# Fitting a minibinder to a PhiE125 gp8 family phage protein

The starting design was a 91-residue minibinder that laid its β-sheet across the helices of its target, a PhiE125 gp8 family phage protein from Desulfovibrionaceae. None of these binders was made or tested, and all structures and binding effects were computed.

Target sequence: MISIRCIRPATAEPVTLEHVKTHCRVDGSQDDALLMGLISAARQQAEGLIGRVVCESLWDVVVDGGITGPYTFPLSPCTELTEVRVEGNRVDTSRYTFTPSGVSVNERPMLATVTPGSDFPRGNVCMTVKAGWPEVPAPITQWMLVRIGTMYEQREAYAVGHVIGEMPRTFVDALLDPFIIPGGI

Starting design: SNEEVAERVKEIIREQLKEVLEKYKGKIKLLIIVNFLRRGKTPKLQIFVLFFPEEPGLDIEEIAEEIVSKIKKGLTEKIKGYRVSVIPILN

Here is the predicted structure of the unmutated complex.
């Protein structure tokens, strides 16, 4: 069994409220709560579409029974393995090799791995990793701005229980294609 | 088509929430966003539920749990072939 838990979320969204207000041509603050909600929704939509974590955050990955060979992290981009614990005890970094994800569009590998050494302890493993982009790629933030603008244009209907359906697909959705994990994870 | 499924999803959500929305009338506003994910082996249906409290002192986490549960149950029972995810956004 594998469990994945965000233990420290990102401190900011990849776009600011002020930038969104400029993009959507919003004056005043009466829609701030709506726009903040739309920012969060757009980021999570992007994450779902690409199968990756967008904003750099800290995660625990727990593997019941431990690892015996190369392990591929289910989070991407996974840029740092900050700590490994087996049965609650820290494992020295000399006992494993971490290969991080690439962070640029064409940079490989897309998925990070950890390879245990011959003396790696047995037991349940908890691995603490940084996942998401330290600097979110511009195509992702541009996609978010367009998505937020479309949702905001439909906002007049955000009364009690209003439902916005699937947005029309545009050429802008192709901005995410280079970041999609092939085959889905 | 996605448009046909989206319209059915909207109808199901409105039906599932009819009693809940009357219960919380004047206390919260909701905005619900339907998102389809087609780039995996199993199609996924994401429902974002944005909550806007209109009075202080509401246990918005408990209300959100109730609403999310009803939506997920209704969609899982009535929409076949999709993995359903219902995500609350609390403001």

At the edge of the sheet, binder residues I32 and V34 formed backbone hydrogen bonds with the target strand spanning H162 to I164. On the face of the sheet, binder residues L37, F48, L50, F52 and I89 covered the helical stretch from target A33 to L49. The binder's first helix ran beside the target strand and its flanking loops.

Each mutant was compared with the parent, meaning the best design up to that point.

## The sheet against the target helix

The first mutant carried N35F, in the binder's first strand, and its predicted affinity worsened sharply. N35 had rested against target Q45, but the mutant could not be placed on the target with confidence. The bulky ring may have been hard to accommodate in this sequence, though there were no reliable contacts to show why.

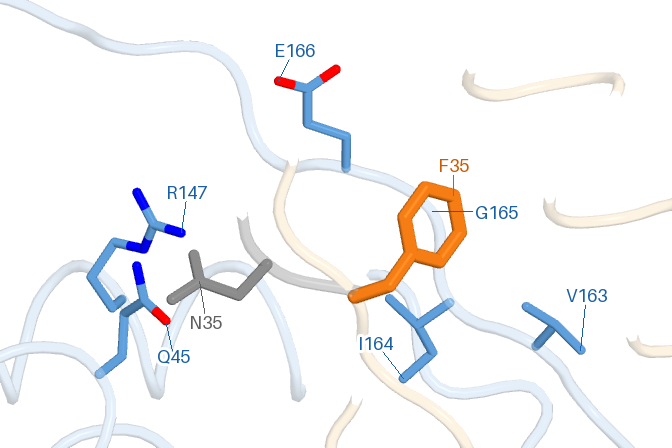
N35F near target Q45, R147 and E166, with the old side chain in gray, the new one in orange and target residues in blue. The close-ups each come from a single predicted structure, whose polar contacts are dashed; the discussion ignores those that don't recur across predictions.

Once L30M, I87T and I89Q were in the sequence, expected affinity was far lower. In the first strand, L30 had grazed target A159, G161 and H162. In the third, I87 had brushed target Q44 while I89 sat against S40 and A41. No dependable binding mode emerged. Making two isoleucines polar plausibly weakened a hydrophobic patch, but the three effects could not be separated.

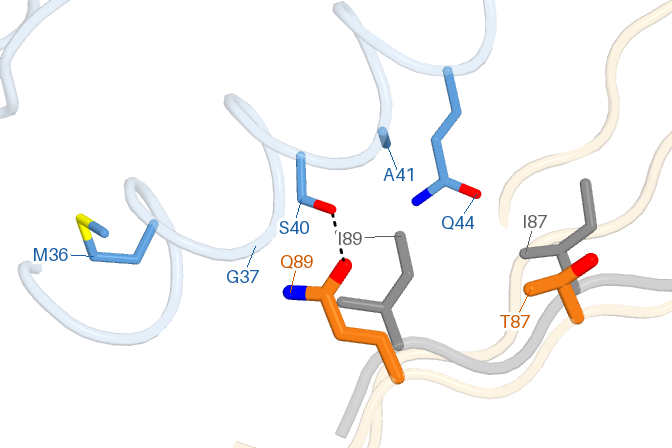
I89Q and I87T beside target G37, S40, A41 and Q44.

## Around the target strand and loops

The binder with A6K was predicted to underperform the parent by a wide margin. A6, in the first helix, had only skimmed target E166. Lysine could in principle pair with that glutamate, yet the complex became uncertain, perhaps because this position suited a small side chain.

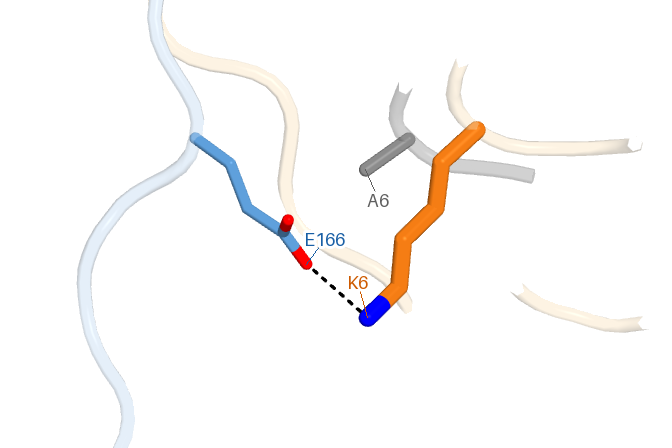
A6K near target E166.

When K10Q was introduced a turn further along the helix, modelled binding held steady. K10 had leaned on target V163, whereas glutamine made no lasting contact, so that interaction seemed to contribute little. The parent was kept.

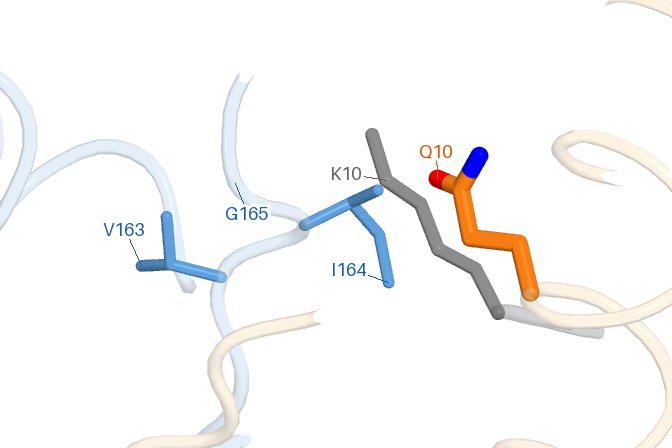
K10Q alongside target V163, I164 and G165.

Next came L31K, in the first strand, and computed affinity fell steeply. L31 had nestled against target Y158 and I164, and the mutant had no well-defined placement. An aromatic ring and a branched hydrocarbon are natural neighbors for leucine, so the likely cost was taking a charge out of water to put it among them.

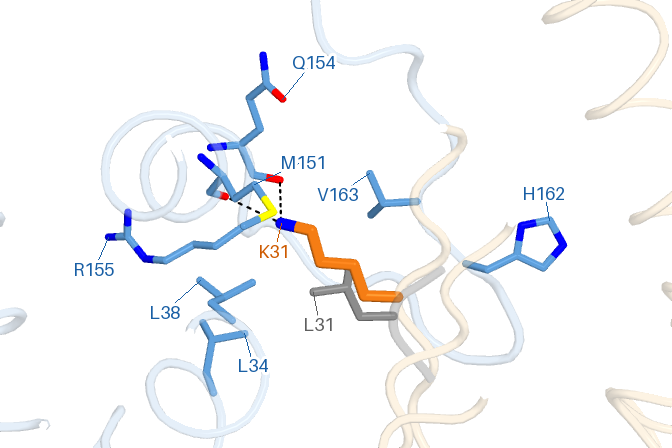
L31K with target L34, L38, M151 and H162.

With the loop substitution K41Y in place, predicted affinity was lower. Neither lysine nor tyrosine touched the target consistently, so the contacts did not explain the decline.

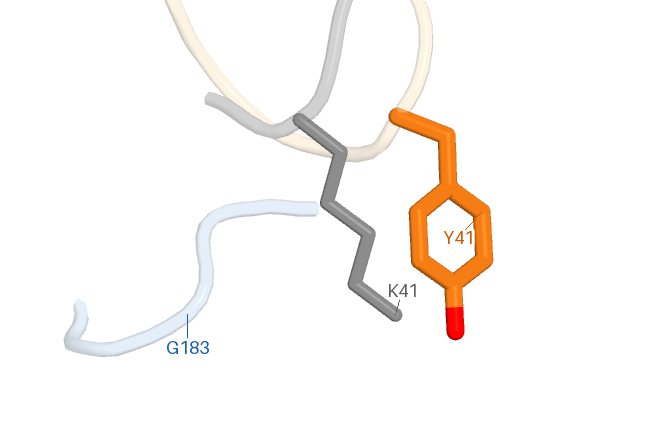
K41Y near target G183.

## The second strand and its neighbors

The binder with F48T fell far short of the parent in predicted binding. From the second strand, F48 had spread its ring over target A41, Q44 and Q45. With threonine, no convincing complex formed. A short polar side chain probably could not cover the alanine and the hydrocarbon stems of the two glutamines.

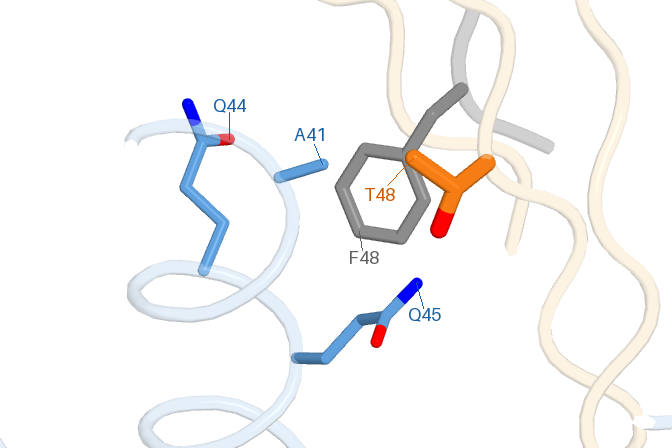
F48T facing target A41, Q44 and Q45.

When V34T, L37F and F48Y went in together, modelled binding declined sharply. V34 had paired its backbone with target I164, L37 had covered target G48 and L49, and F48 had lain on the same helix. The mutant's position was unresolved. Either new hydroxyl group or the extra bulk at position 37 could have been responsible.

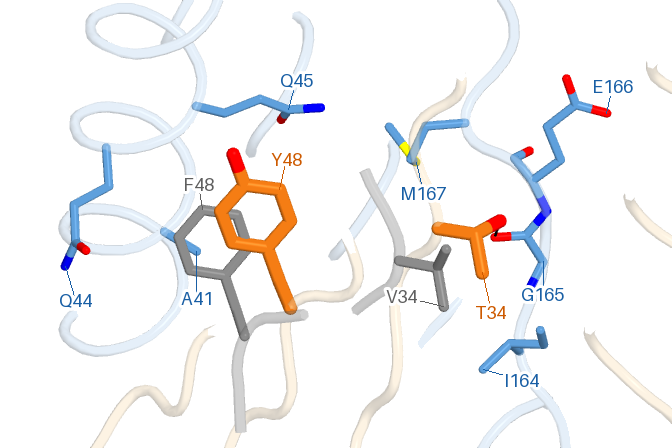
V34T and F48Y with target A41, Q44, Q45 and I164.

The next substitution was F51H, and predicted affinity was maintained. Although it lay between two interface residues, position 51 made no stable target contact with either side chain. Side chains alternate between the faces of a strand, so this one probably pointed away. The substitution was not carried forward.

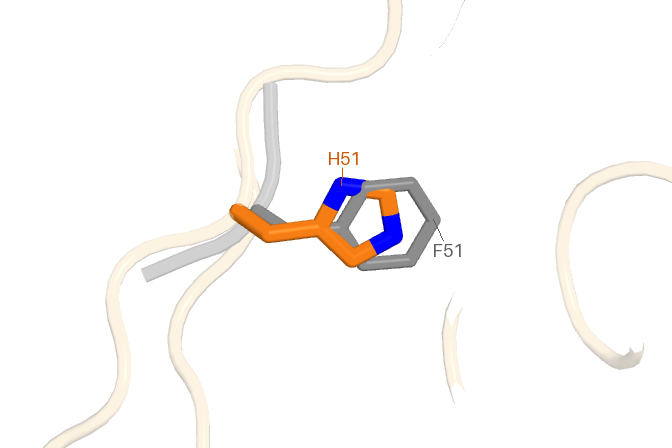
F51H, with no target residue close enough to draw.

Once F52L was in the sequence, expected affinity was higher. Leucine sat against target A33 and L34, just as phenylalanine had. With the partners unchanged, one possible explanation was shape: a smaller, more flexible hydrophobic group may have fitted this aliphatic patch better than a flat ring. This mutant became the parent.

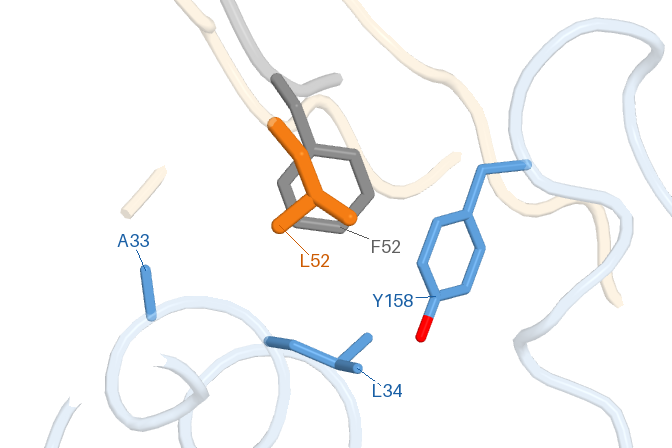
F52L beside target A33, L34 and Y158.

## The third strand and the first helix

The binder with L21R, I87G and I89K was predicted to trail the new parent badly. L21, in the first helix, had met target V160. I87 had lightly touched target Q44, and I89 had covered G37, S40 and A41. No reliable arrangement remained. Two hydrophobic contacts had become charged, and glycine tends to destabilize strands, so any of the three could have hurt.

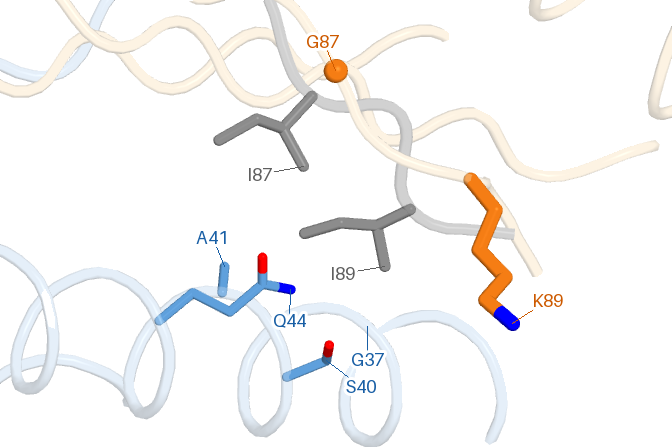
I89K and I87G, laid onto the parent's pose, with target G37, S40, A41 and Q44.

When I89T alone was introduced, computed binding dropped steeply. The mutant could not be confidently docked, and this time position 89 alone was responsible. Target G37, S40 and A41 are all small, and isoleucine probably supplied the reach and nonpolar surface to cover them. Threonine kept the branching but was shorter and more polar.

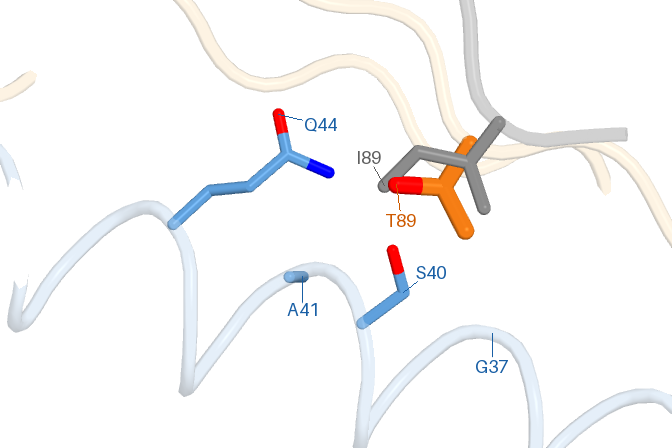
I89T opposite target G37, S40, A41 and Q44.

Another mutant combined N2K, A6L and I32Q, and its predicted affinity was much worse. In the parent, N2 had hydrogen-bonded to target E166, A6 had made no persistent contact, and I32 had rested on target G161 while pairing with the backbone of H162. The mutant had no clear binding mode. Glutamine can make the same backbone bonds but may have supported the strand edge less well, and the helix substitutions could also have contributed.

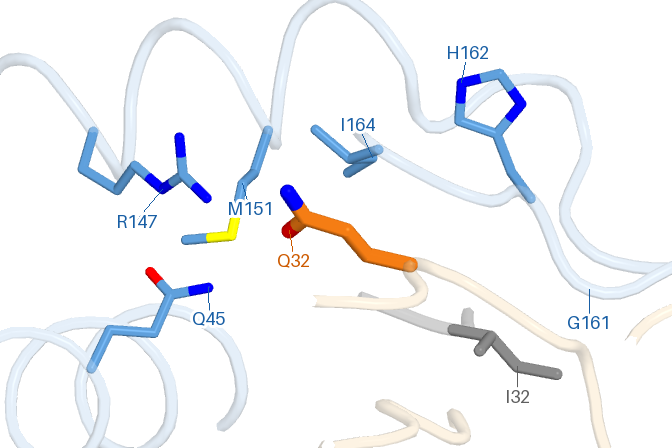
I32Q, laid onto the parent's pose, with target G161, H162 and I164.

With K10E in the sequence, expected affinity was essentially unchanged. Glutamate lay against target H162 instead of V163, and binder R39 picked up a contact with target G184. Positive, neutral and negative side chains had now fared alike at position 10, suggesting that its charge mattered little. The parent kept K10.

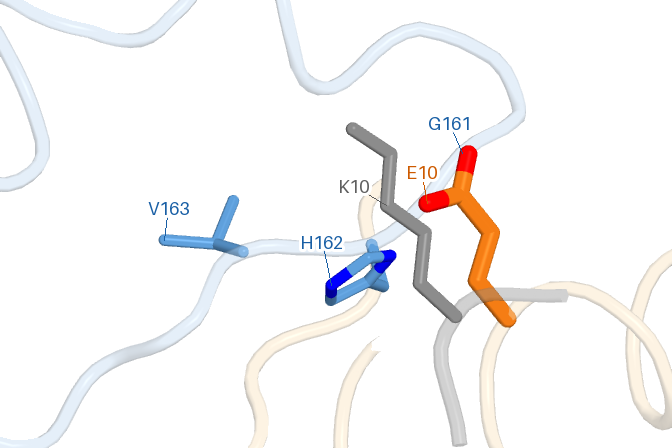
K10E near target G161, H162 and V163.

## Along the target helix

The binder with E19D, N35F and K44F was predicted to outbind the parent by a wide margin. Where N35 had met only target Q45, F35 also reached L49. Binder I33 gained a contact with target I164, as did binder F48 with target A41. Position 19, in the first helix, had no regular target contact before or after, while position 44, in the second strand, lost its faint touch on target I185.

A ring against leucine plausibly extended the hydrophobic interface. Yet N35F alone had fared very poorly in the starting design, so it could not take the credit by itself. Its effect may have depended on E19D, K44F or the inherited F52L. All three substitutions were carried into the new parent.

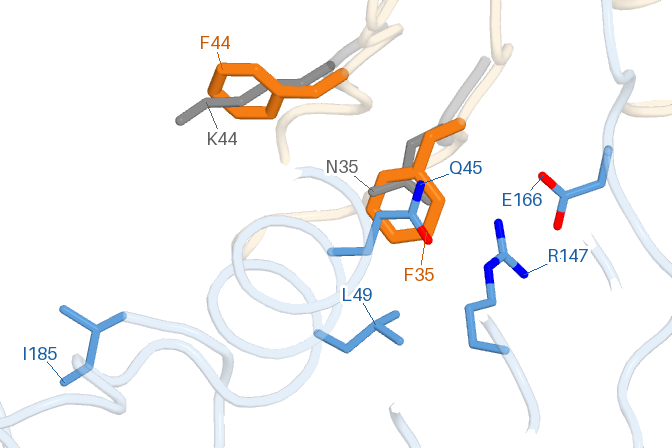
N35F and K44F with target Q45, L49 and I185.

When I13T, L21Y and L52Y were introduced into that parent, modelled binding declined. In the first helix, T13 lost isoleucine's marginal contact with target V163, while Y21 still met V160. Y52 stayed on target A33 and L34 and added a hydrogen bond to the L34 backbone. That bond did not make the mutant better overall. The result was consistent with position 52 preferring leucine to a ring, although the helix substitutions could equally have caused it.

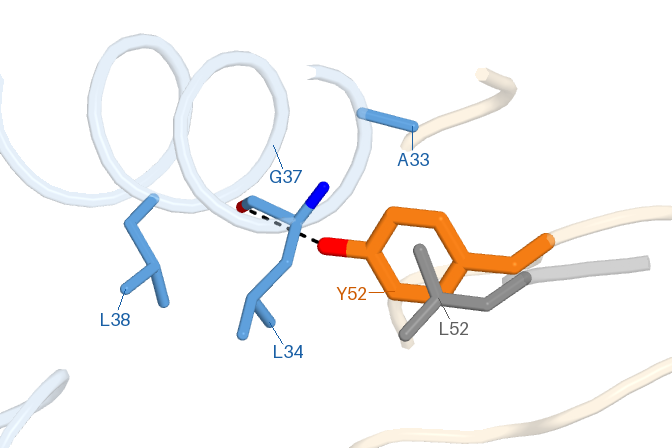
L52Y against target A33, L34, G37 and L38.

Then came F35R, and predicted affinity worsened drastically. F35 had lain across target Q45 and L49, and the arginine mutant found no trustworthy placement. Its charged tip was probably a poor replacement for a nonpolar ring next to leucine.

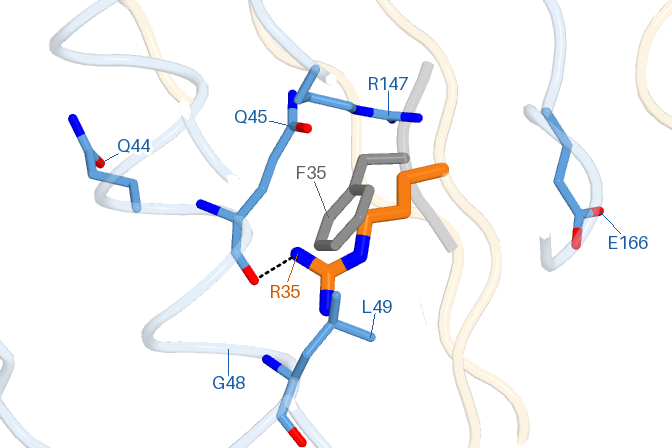
F35R with target Q45, L49, R147 and E166.

## The interface as a whole

The best design carried E19D, N35F, K44F and F52L. It was predicted to bind far better than the starting design, with a confidently modelled interface.

Final design: SNEEVAERVKEIIREQLKDVLEKYKGKIKLLIIVFFLRRGKTPFLQIFVLFLPEEPGLDIEEIAEEIVSKIKKGLTEKIKGYRVSVIPILN

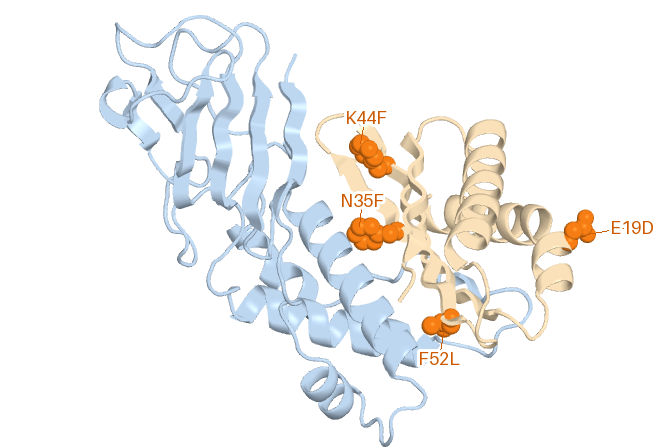
The final complex, with the target in pale blue, the binder in pale orange and the side chains that differ from the start as orange spheres.

The predictions favored a binder that paired one strand with the target's strand and covered the nearby helical surface with hydrophobic side chains. Binder I32 and V34 supplied the backbone pairing, with L31 and I33 against target I164. In the final design, binder R39 and G40 also hydrogen-bonded to the backbone of the target's tail.

Along the target helix, the favored binder residues were leucine at 52 for A33 and L34, isoleucine at 89 for G37, S40 and A41, and phenylalanine at 48 for A41, Q44 and Q45. Binder L37 and L50 completed that surface, though neither was varied alone. Phenylalanine at 35 suited target Q45 and L49, but was favored only alongside the other retained substitutions.

Binder positions 10 and 51 tolerated the replacements tried. The predictions argued against positive charge at 6, 31 or 35, tyrosine at 41, and short polar side chains at 48 or 89, where this target appeared to want substantial nonpolar cover.